# Reshaping a nanobody against a DUF4911 protein

The surface in question belongs to a DUF4911 domain-containing protein from Janthinobacterium. It takes in one face of a helix, the neighbouring strands and a stretch of loop, and it mixes nonpolar side chains with charged ones.

Target sequence: MEPLSRLPARQHQVSHHSHARHHQSRLPTFLMHITVDKACLAELRQLVVKTCGSMLSFMRVEAIEHAERMKVWLCVTEPALRLTMDAVMRLLPAAEFGRISERKGA

Starting nanobody (VHH): EVQLVESGGGLVQPGGSLTLSCAASGSVSSIDNMAWYRQAPGKKRELVAGIFILGLAVYMDSVKGRFTISRDNAKNSVYLQMNSLRAEDTAVYYCAASTRRHPDWKYWGQGTLVTVSS

Predicted complex (target, then binder):
């Protein structure tokens, strides 16, 4: 059985107004993480939800350094990268950004 | 392992310019992101500028328009062009790197002092 992730080659159709959204594979997503002190986690969560909205696929939290620090993993579309980093640097300047990578095989 | 060596710090008058350099050596092909942090006396270390995948560069608000981060992958180096320097830019500046195996800022240089004073 061939993978169904491949679009059928139905024909060469030019859709200049692509309101027909394909949620799972149309926009590349990126994994980024932000580390904050425990006390800042609630503010970071609210900031991410407000800033990213529908651009956020998921958010996961991992406690590190005896739960004194929280590593927050975000999966977001590309526009949310800049918006989130700008908001975090403005409102949570002690936060540390980690690696950003393109998420494969979503 | 990755080693980072900063250079270019010094004494400069307000309104002046400096270029900081950070040369990486060792397992340099593993470096994903690089950044400049600074720490002034009595303050917490803060991210000044970072350069990430896709050429994404970010800056703290107080340096936007004055500082430019750039990366030369052929030389495994990151640079911070600092223009229109102000007294509040006085700090020790640190180069930092993250890798695929160590995605937190695990690797740090020793720091280079920038003093902005008349």
């Amino acid at each position: 059985m061939e993978p169904l992730s491949r679009l059928p080659a139905r024909q060469h159709q030019v859709s200049h107004h692509s309101h027909a959204r394909h949620h799972q594979s149309r926009l590349p997503t990126f994994l980024m993480h932000i580390t904050v002190d425990k006390a800042c986690l609630a503010e970071l969560r609210q900031l991410v939800v407000k800033t990213c909205g529908s651009m956020l696929s998921f958010m996961r939290v991992e406690a590190i350094e005896h739960a004194e620090r929280m590593k927050v993993w975000l999966c977001v579309t590309e526009p949310a990268l800049r918006l989130t980093m700008d908001a975090v640097m403005r409102l949570l300047p002690a936060a540390e950004f980690g690696r950003i990578s393109e998420r494969k095989g979503a | 392992e990755v080693q980072l060596v900063e250079s270019g710090g010094g004494l400069v008058q307000p309104g002046g310019s400096l270029t900081l350099s950070c040369a990486a050596s060792g397992s340099v092909s593993s470096i994903d992101n690089m950044a400049w942090y600074r720490q002034a006396p009595g303050k917490k270390r803060e991210l000044v500028a970072g350069i990430f995948i896709l050429g994404l560069a970010v800056y703290m608000d107080s340096v936007k328009g004055r500082f430019t981060i750039s990366r030369d992958n052929a030389k495994n180096s990151v640079y911070l062009q600092m223009n229109s320097l102000r007294a509040e830019d006085t700090a020790v500046y640190y180069c930092a790197a993250s890798t695929r195996r160590h995605p937190d800022w695990k690797y740090w240089g020793q720091g280079t002092l920038v003093t902005v004073s008349s």

All structures and changes in binding here come from computation on predicted interfaces, not from measurement. Residues are numbered sequentially along each chain, without an antibody scheme. Each mutant is built on the best binder so far, called the reference, and compared with it.

## Thr99 to Trp, Pro103 to Tyr

The first mutant has tryptophan in place of Thr99 and tyrosine in place of Pro103, both in CDR3. The starting nanobody cannot be placed reliably on the target, so neither old residue has known partners. Introduced into the binder, the pair lowers predicted affinity and is dropped. Placement stays uncertain, leaving no contacts to explain why.

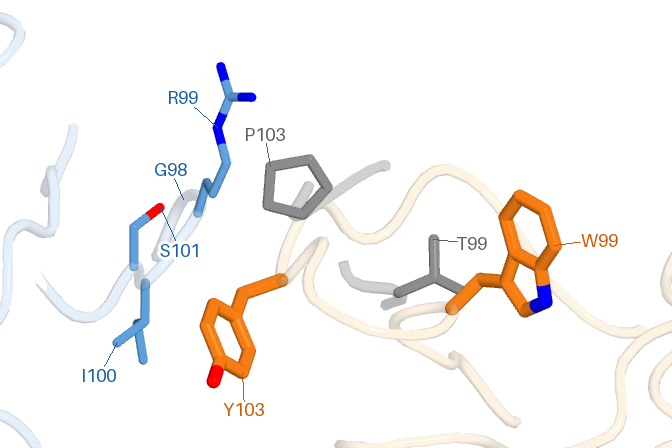
Binder Trp99 and Tyr103 (orange) near target Gly98 to Ser101 (blue), with the old side chains (gray) laid onto the new pose. In every panel, a dashed line is a polar contact in that particular model; some don't hold up in repeat predictions, and the text doesn't count them.

## Leu56 to Tyr, Thr99 to Ile

Next comes tyrosine in place of Leu56 in CDR2, with isoleucine in place of Thr99, again with the original contacts unknown. This mutant should bind less tightly than the reference, by prediction, and is set aside. It has no dependable pose, and either swap could be responsible.

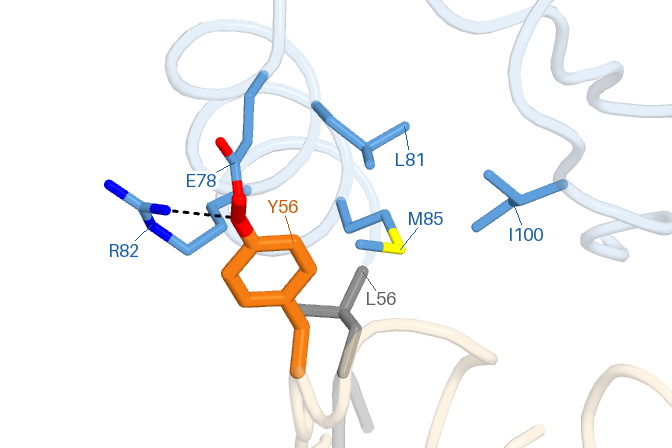
Tyrosine in place of binder Leu56, near target Leu81, Arg82 and Met85.

## Asn33 to Tyr

CDR1 receives tyrosine in place of Asn33, whose partners are also undefined. Relative to the reference, the mutant is predicted to bind worse, so asparagine stays. The docking is too doubtful to suggest a cause.

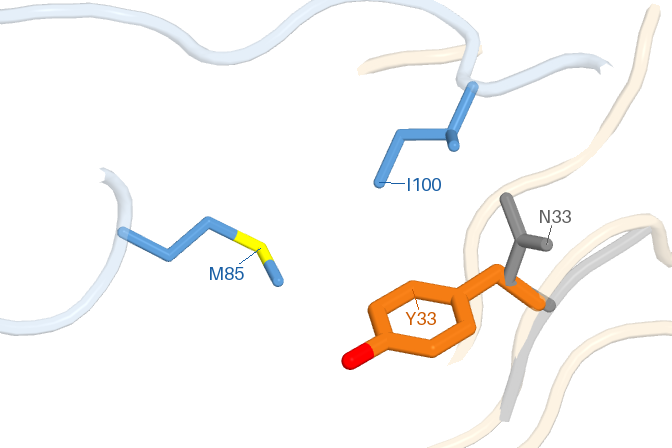
Binder Tyr33 near target Met85 and Ile100, with the old binder laid onto the new pose.

## Ala57 to Asn

Here CDR2 has asparagine in place of Ala57, a small residue with no assignable contact. So, mutant versus reference: the computed binding is about the same, and alanine remains. The added amide does not settle the pose.

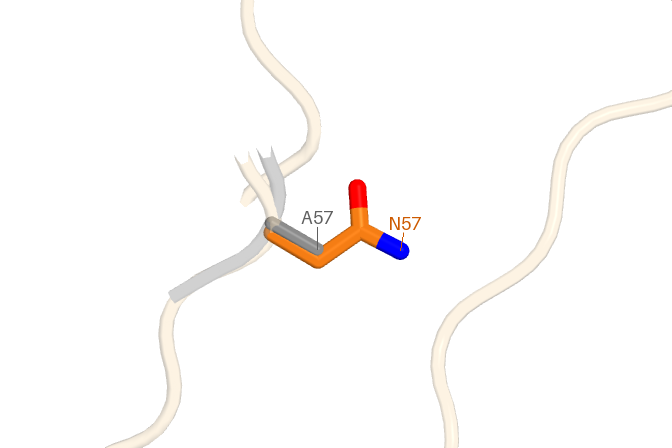
Asparagine in place of binder Ala57, with no target residue near enough to draw.

## Phe52 to Met, Ile53 to Thr

Methionine in place of Phe52 and threonine in place of Ile53 alter adjacent CDR2 residues, neither yet located on the target. They leave the modelled hold looser and are discarded. Losing nonpolar surface may be the cost, but there is no trustworthy complex to check.

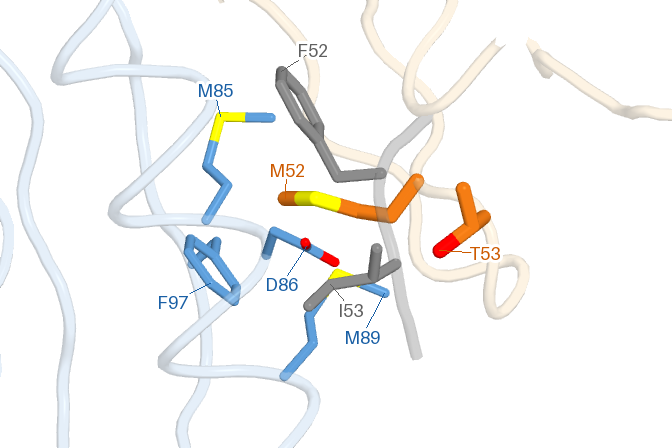
Binder Met52 and Thr53 near target Met85, Met89 and Phe97, with the old binder laid onto the new pose.

## Leu54 to Arg, Ser98 to Thr

This mutant has arginine in place of Leu54 in CDR2 and threonine in place of Ser98 in CDR3, both without established contacts. Together they improve predicted affinity and give a new reference.

The pose can now be interpreted. Binder Arg54 lies against target Phe30 and forms salt bridges with target Glu78 and Glu102, while binder Thr98 leans on target Arg99. Arginine plausibly suits this spot, offering a long stem to the ring and a positive tip to the acids, although the effects of the swaps cannot be separated.

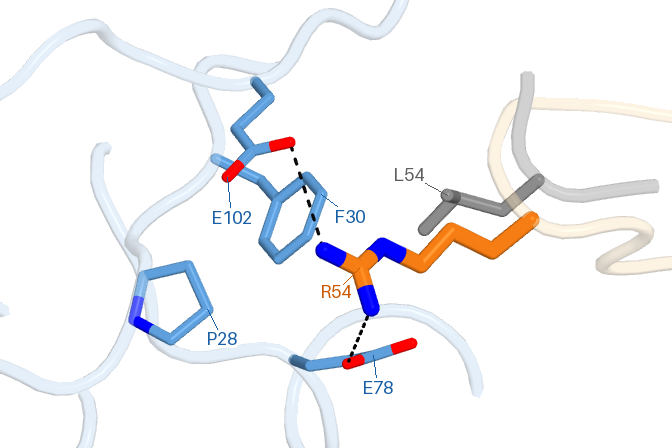
Arginine in place of binder Leu54, near target Phe30, Glu78 and Glu102.

## Phe52 to Leu, Val58 to Lys

CDR2 takes leucine in place of Phe52 and lysine in place of Val58. Both old residues touch target Met85, and the phenylalanine also meets target Ile100. The mutant is expected to bind far less tightly and is dropped. Its pose becomes unreliable, perhaps because leucine fills less space or because lysine brings charge onto a nonpolar patch.

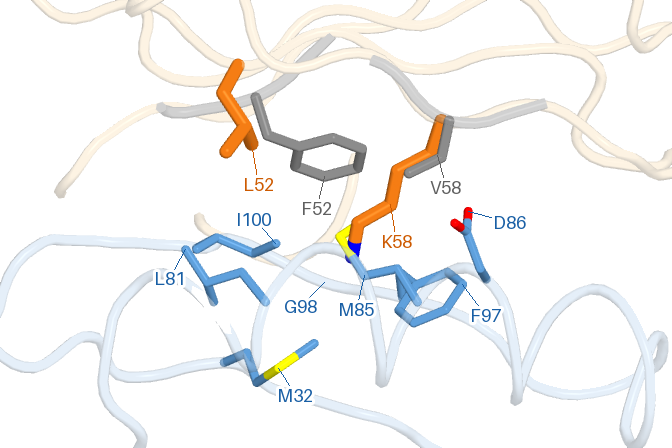
Binder Leu52 and Lys58 laid onto the earlier pose, near target Met85, Phe97 and Ile100.

## Asn33 to Met, Pro103 to Glu

Methionine goes in place of Asn33, which hydrogen bonds to the backbone of target Ile100. Glutamate goes in place of Pro103, which rests on target Arg99 and pairs with it backbone to backbone. Relative to the reference, predicted binding is far worse, and neither swap is kept. No clear pose survives. Methionine cannot reproduce the amide's hydrogen bond, though glutamate may share the blame.

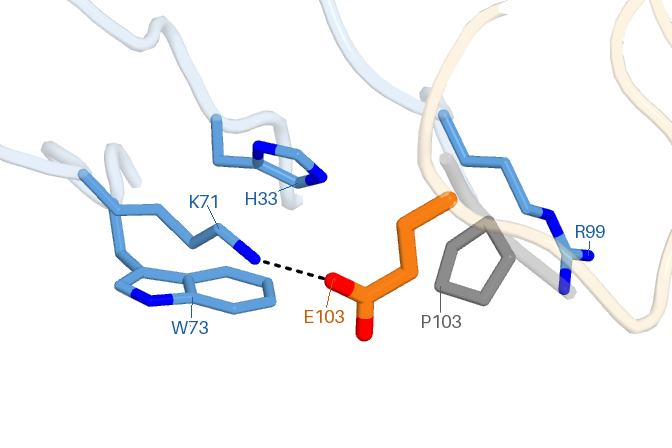
Glutamate in place of binder Pro103, near target His33, Lys71, Trp73 and Arg99.

## Asn33 to Gln

Glutamine in place of Asn33 lengthens the side chain that bonds to the backbone of target Ile100. Mutant versus reference, the mutant is computed to bind tighter, and it takes over. Binder Gln33 keeps that bond and also nestles against target Arg99 and Ile100. The extra methylene seems to add packing while preserving the amide's role.

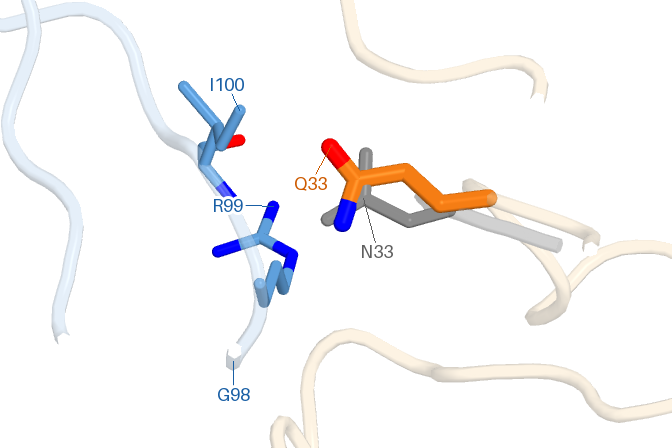
Glutamine in place of binder Asn33, beside target Gly98, Arg99 and Ile100.

## Gln33 to Tyr, Tyr59 to Ile

Tyrosine in place of Gln33 exchanges that amide for a ring. It comes with isoleucine in place of Tyr59, a CDR2 residue that only grazes target Asp86 and Met89. The swaps leave the predicted hold far looser, so the reference stands. The mutant cannot be placed reliably. Tyrosine at binder position 33 also hurts the starting design on its own, making it the likelier culprit.

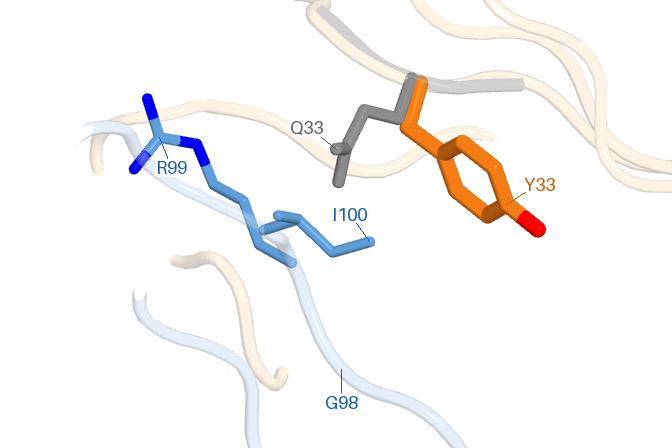
Tyrosine in place of binder Gln33, laid onto the earlier pose beside target Gly98, Arg99 and Ile100.

## Phe52 to Ile, Arg100 to Asp

Isoleucine goes in place of Phe52, which covers target Met85 and Ile100, and aspartate in place of CDR3 Arg100, which lies along target Arg99. Introduced together, they severely compromise modelled affinity and are rejected. The pose is again uncertain. Every mutant lacking binder Phe52 has fared worse, which suggests the ring matters, but each carries another swap.

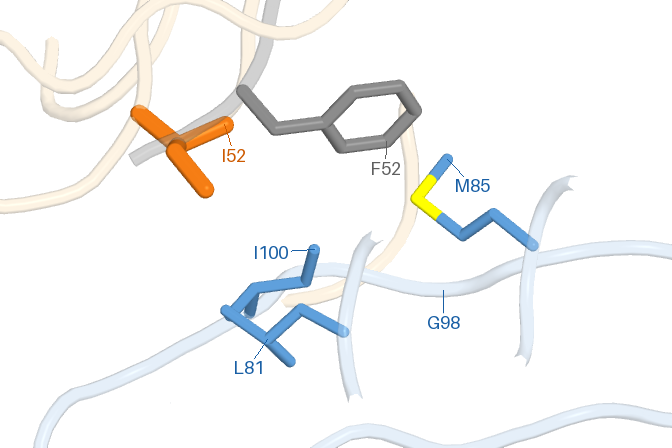
Isoleucine in place of binder Phe52, near target Leu81, Met85 and Ile100.

## Pro103 to Asp

Now CDR3 has aspartate in place of Pro103, whose backbone bonds to that of target Arg99. This mutant is expected to bind more tightly and becomes the reference. Binder Asp103 retains the backbone bond and adds packing against target His33, a likely source of the gain. Negative charge is evidently tolerated here, so the earlier glutamate mutant may suffer from the longer side chain or the accompanying methionine.

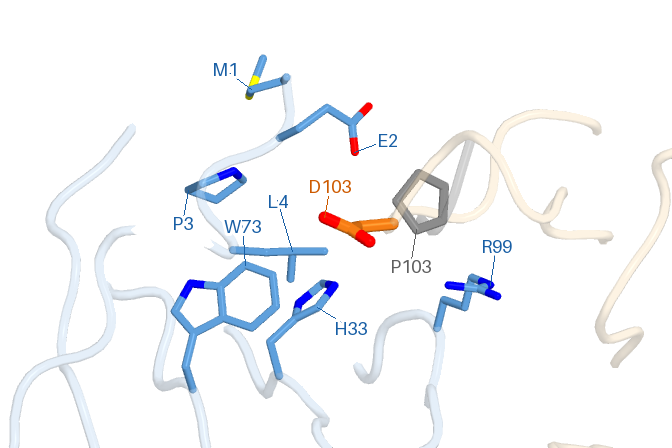
Aspartate in place of binder Pro103, near target His33, Trp73 and Arg99.

## Ala57 to Asp

Aspartate goes in place of Ala57, whose backbone hydrogen bonds to target Arg82. Relative to the reference, predicted binding is about the same, and the swap is not adopted. The aspartate merely brushes target Arg82, without a salt bridge. Meanwhile, binder Arg54 gains packing against target Glu78 but loses its bridge to target Glu102, changes that may offset each other.

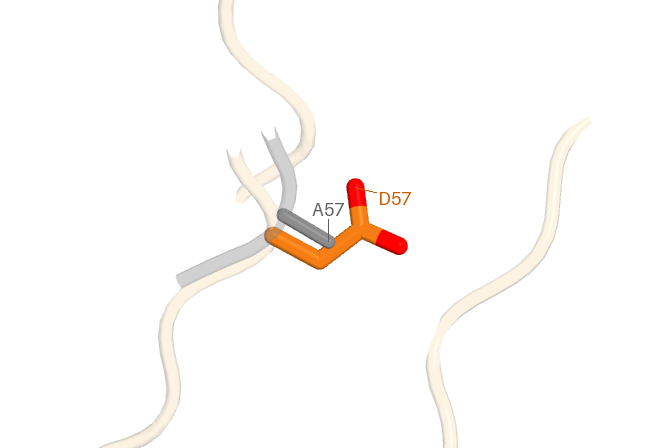
Aspartate in place of binder Ala57, with no target residue close enough to show.

## Gln33 to Trp

Tryptophan goes in place of Gln33, which touches target Arg99 and bonds to the backbone of target Ile100. So, mutant versus reference: computed binding is far weaker, and glutamine stays. No credible pose remains. The indole is probably too bulky and rigid to do the amide's job against the target loop.

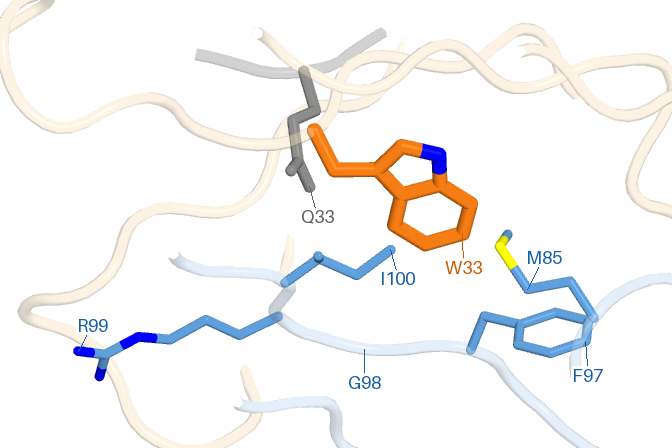
Tryptophan in place of binder Gln33, near target Met85 and Phe97 to Ile100.

## Leu56 to Ile, Thr99 to Asp

This mutant has isoleucine in place of Leu56, which sits on target Leu81 and Arg82, and aspartate in place of Thr99, whose backbone bonds to target Arg99. The pair leaves the modelled hold tighter and is carried forward.

Binder Ile56 keeps the same partners, while Asp99 makes only glancing contact with target Arg99. A better fit on the helix or attraction between opposite charges could contribute, but the contacts do not explain the gain.

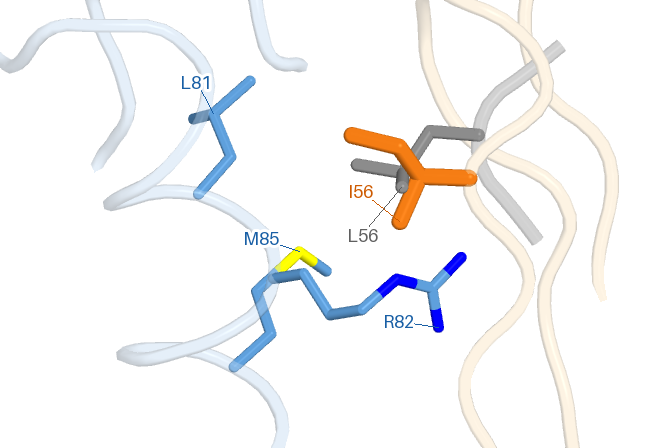
Isoleucine in place of binder Leu56, beside target Leu81, Arg82 and Met85.

## Ala57 to Ile, Lys106 to Ala

Isoleucine goes in place of Ala57, with its backbone bond to target Arg82, and alanine in place of Lys106, a CDR3 residue with no lasting target contact. Introduced into the binder, they improve predicted affinity, and both are kept.

Neither new residue touches the target consistently, so the effect is probably indirect. Binder Gln33 gains a hydrogen bond to the backbone of target Gly98, the backbone of binder Arg54 bonds to target Arg82, and binder Ile56 reaches target Met85. In exchange, binder Asp32 stops packing against target Arg99, and binder Asp104 loses its hydrogen bond to target His33 and its salt bridge with target Lys71.

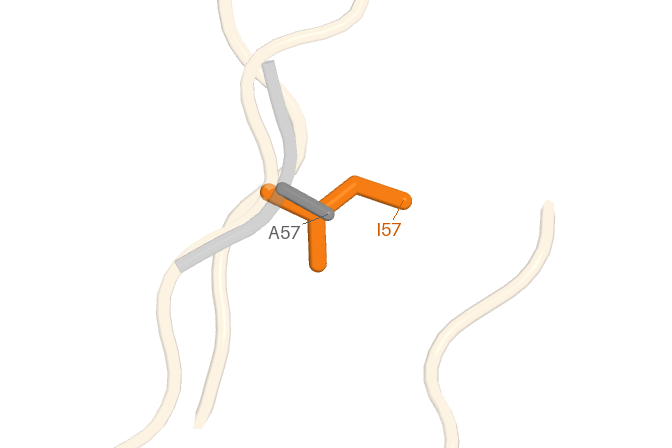
Isoleucine in place of binder Ala57, with no target residue within drawing range.

## The resulting binder

This last mutant is the best overall, with a confidently modelled interface and predicted binding far better than at the start. It carries Gln33, Arg54, Ile56, Ile57, Thr98, Asp99, Asp103 and Ala106.

Final sequence: EVQLVESGGGLVQPGGSLTLSCAASGSVSSIDQMAWYRQAPGKKRELVAGIFIRGIIVYMDSVKGRFTISRDNAKNSVYLQMNSLRAEDTAVYYCAATDRRHDDWAYWGQGTLVTVSS

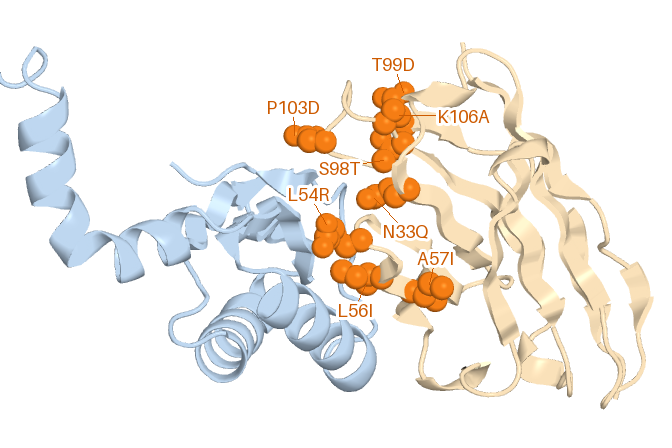
The whole final complex, with the target pale blue, the binder pale orange and side chains that differ from the start as orange spheres.

## What this target wants

The predictions favor a largely nonpolar CDR2. Binder Phe52, Ile53, Ile56 and Val58, helped by framework Leu47, cover target Phe30, Leu81, Met85, Met89, Phe97 and Ile100. Beside them, a long positive side chain at binder position 54 pairs with target Glu78.

Along the target loop, they favor polar groups. Binder Gln33 bonds to the backbone of target Gly98 and Ile100, and binder Trp105 to that of target Phe97. Target Arg99 receives a salt bridge from binder Asp32, packing from binder Thr98, and hydrogen bonds with the backbones of binder Asp99 and Asp103. A short acidic residue suits binder position 103, near target His33 and Trp73.

The clearest thing to avoid is an aromatic ring at binder position 33. The predictions also argue against replacing binder Phe52 or putting lysine at binder position 58, though that evidence comes only from paired swaps.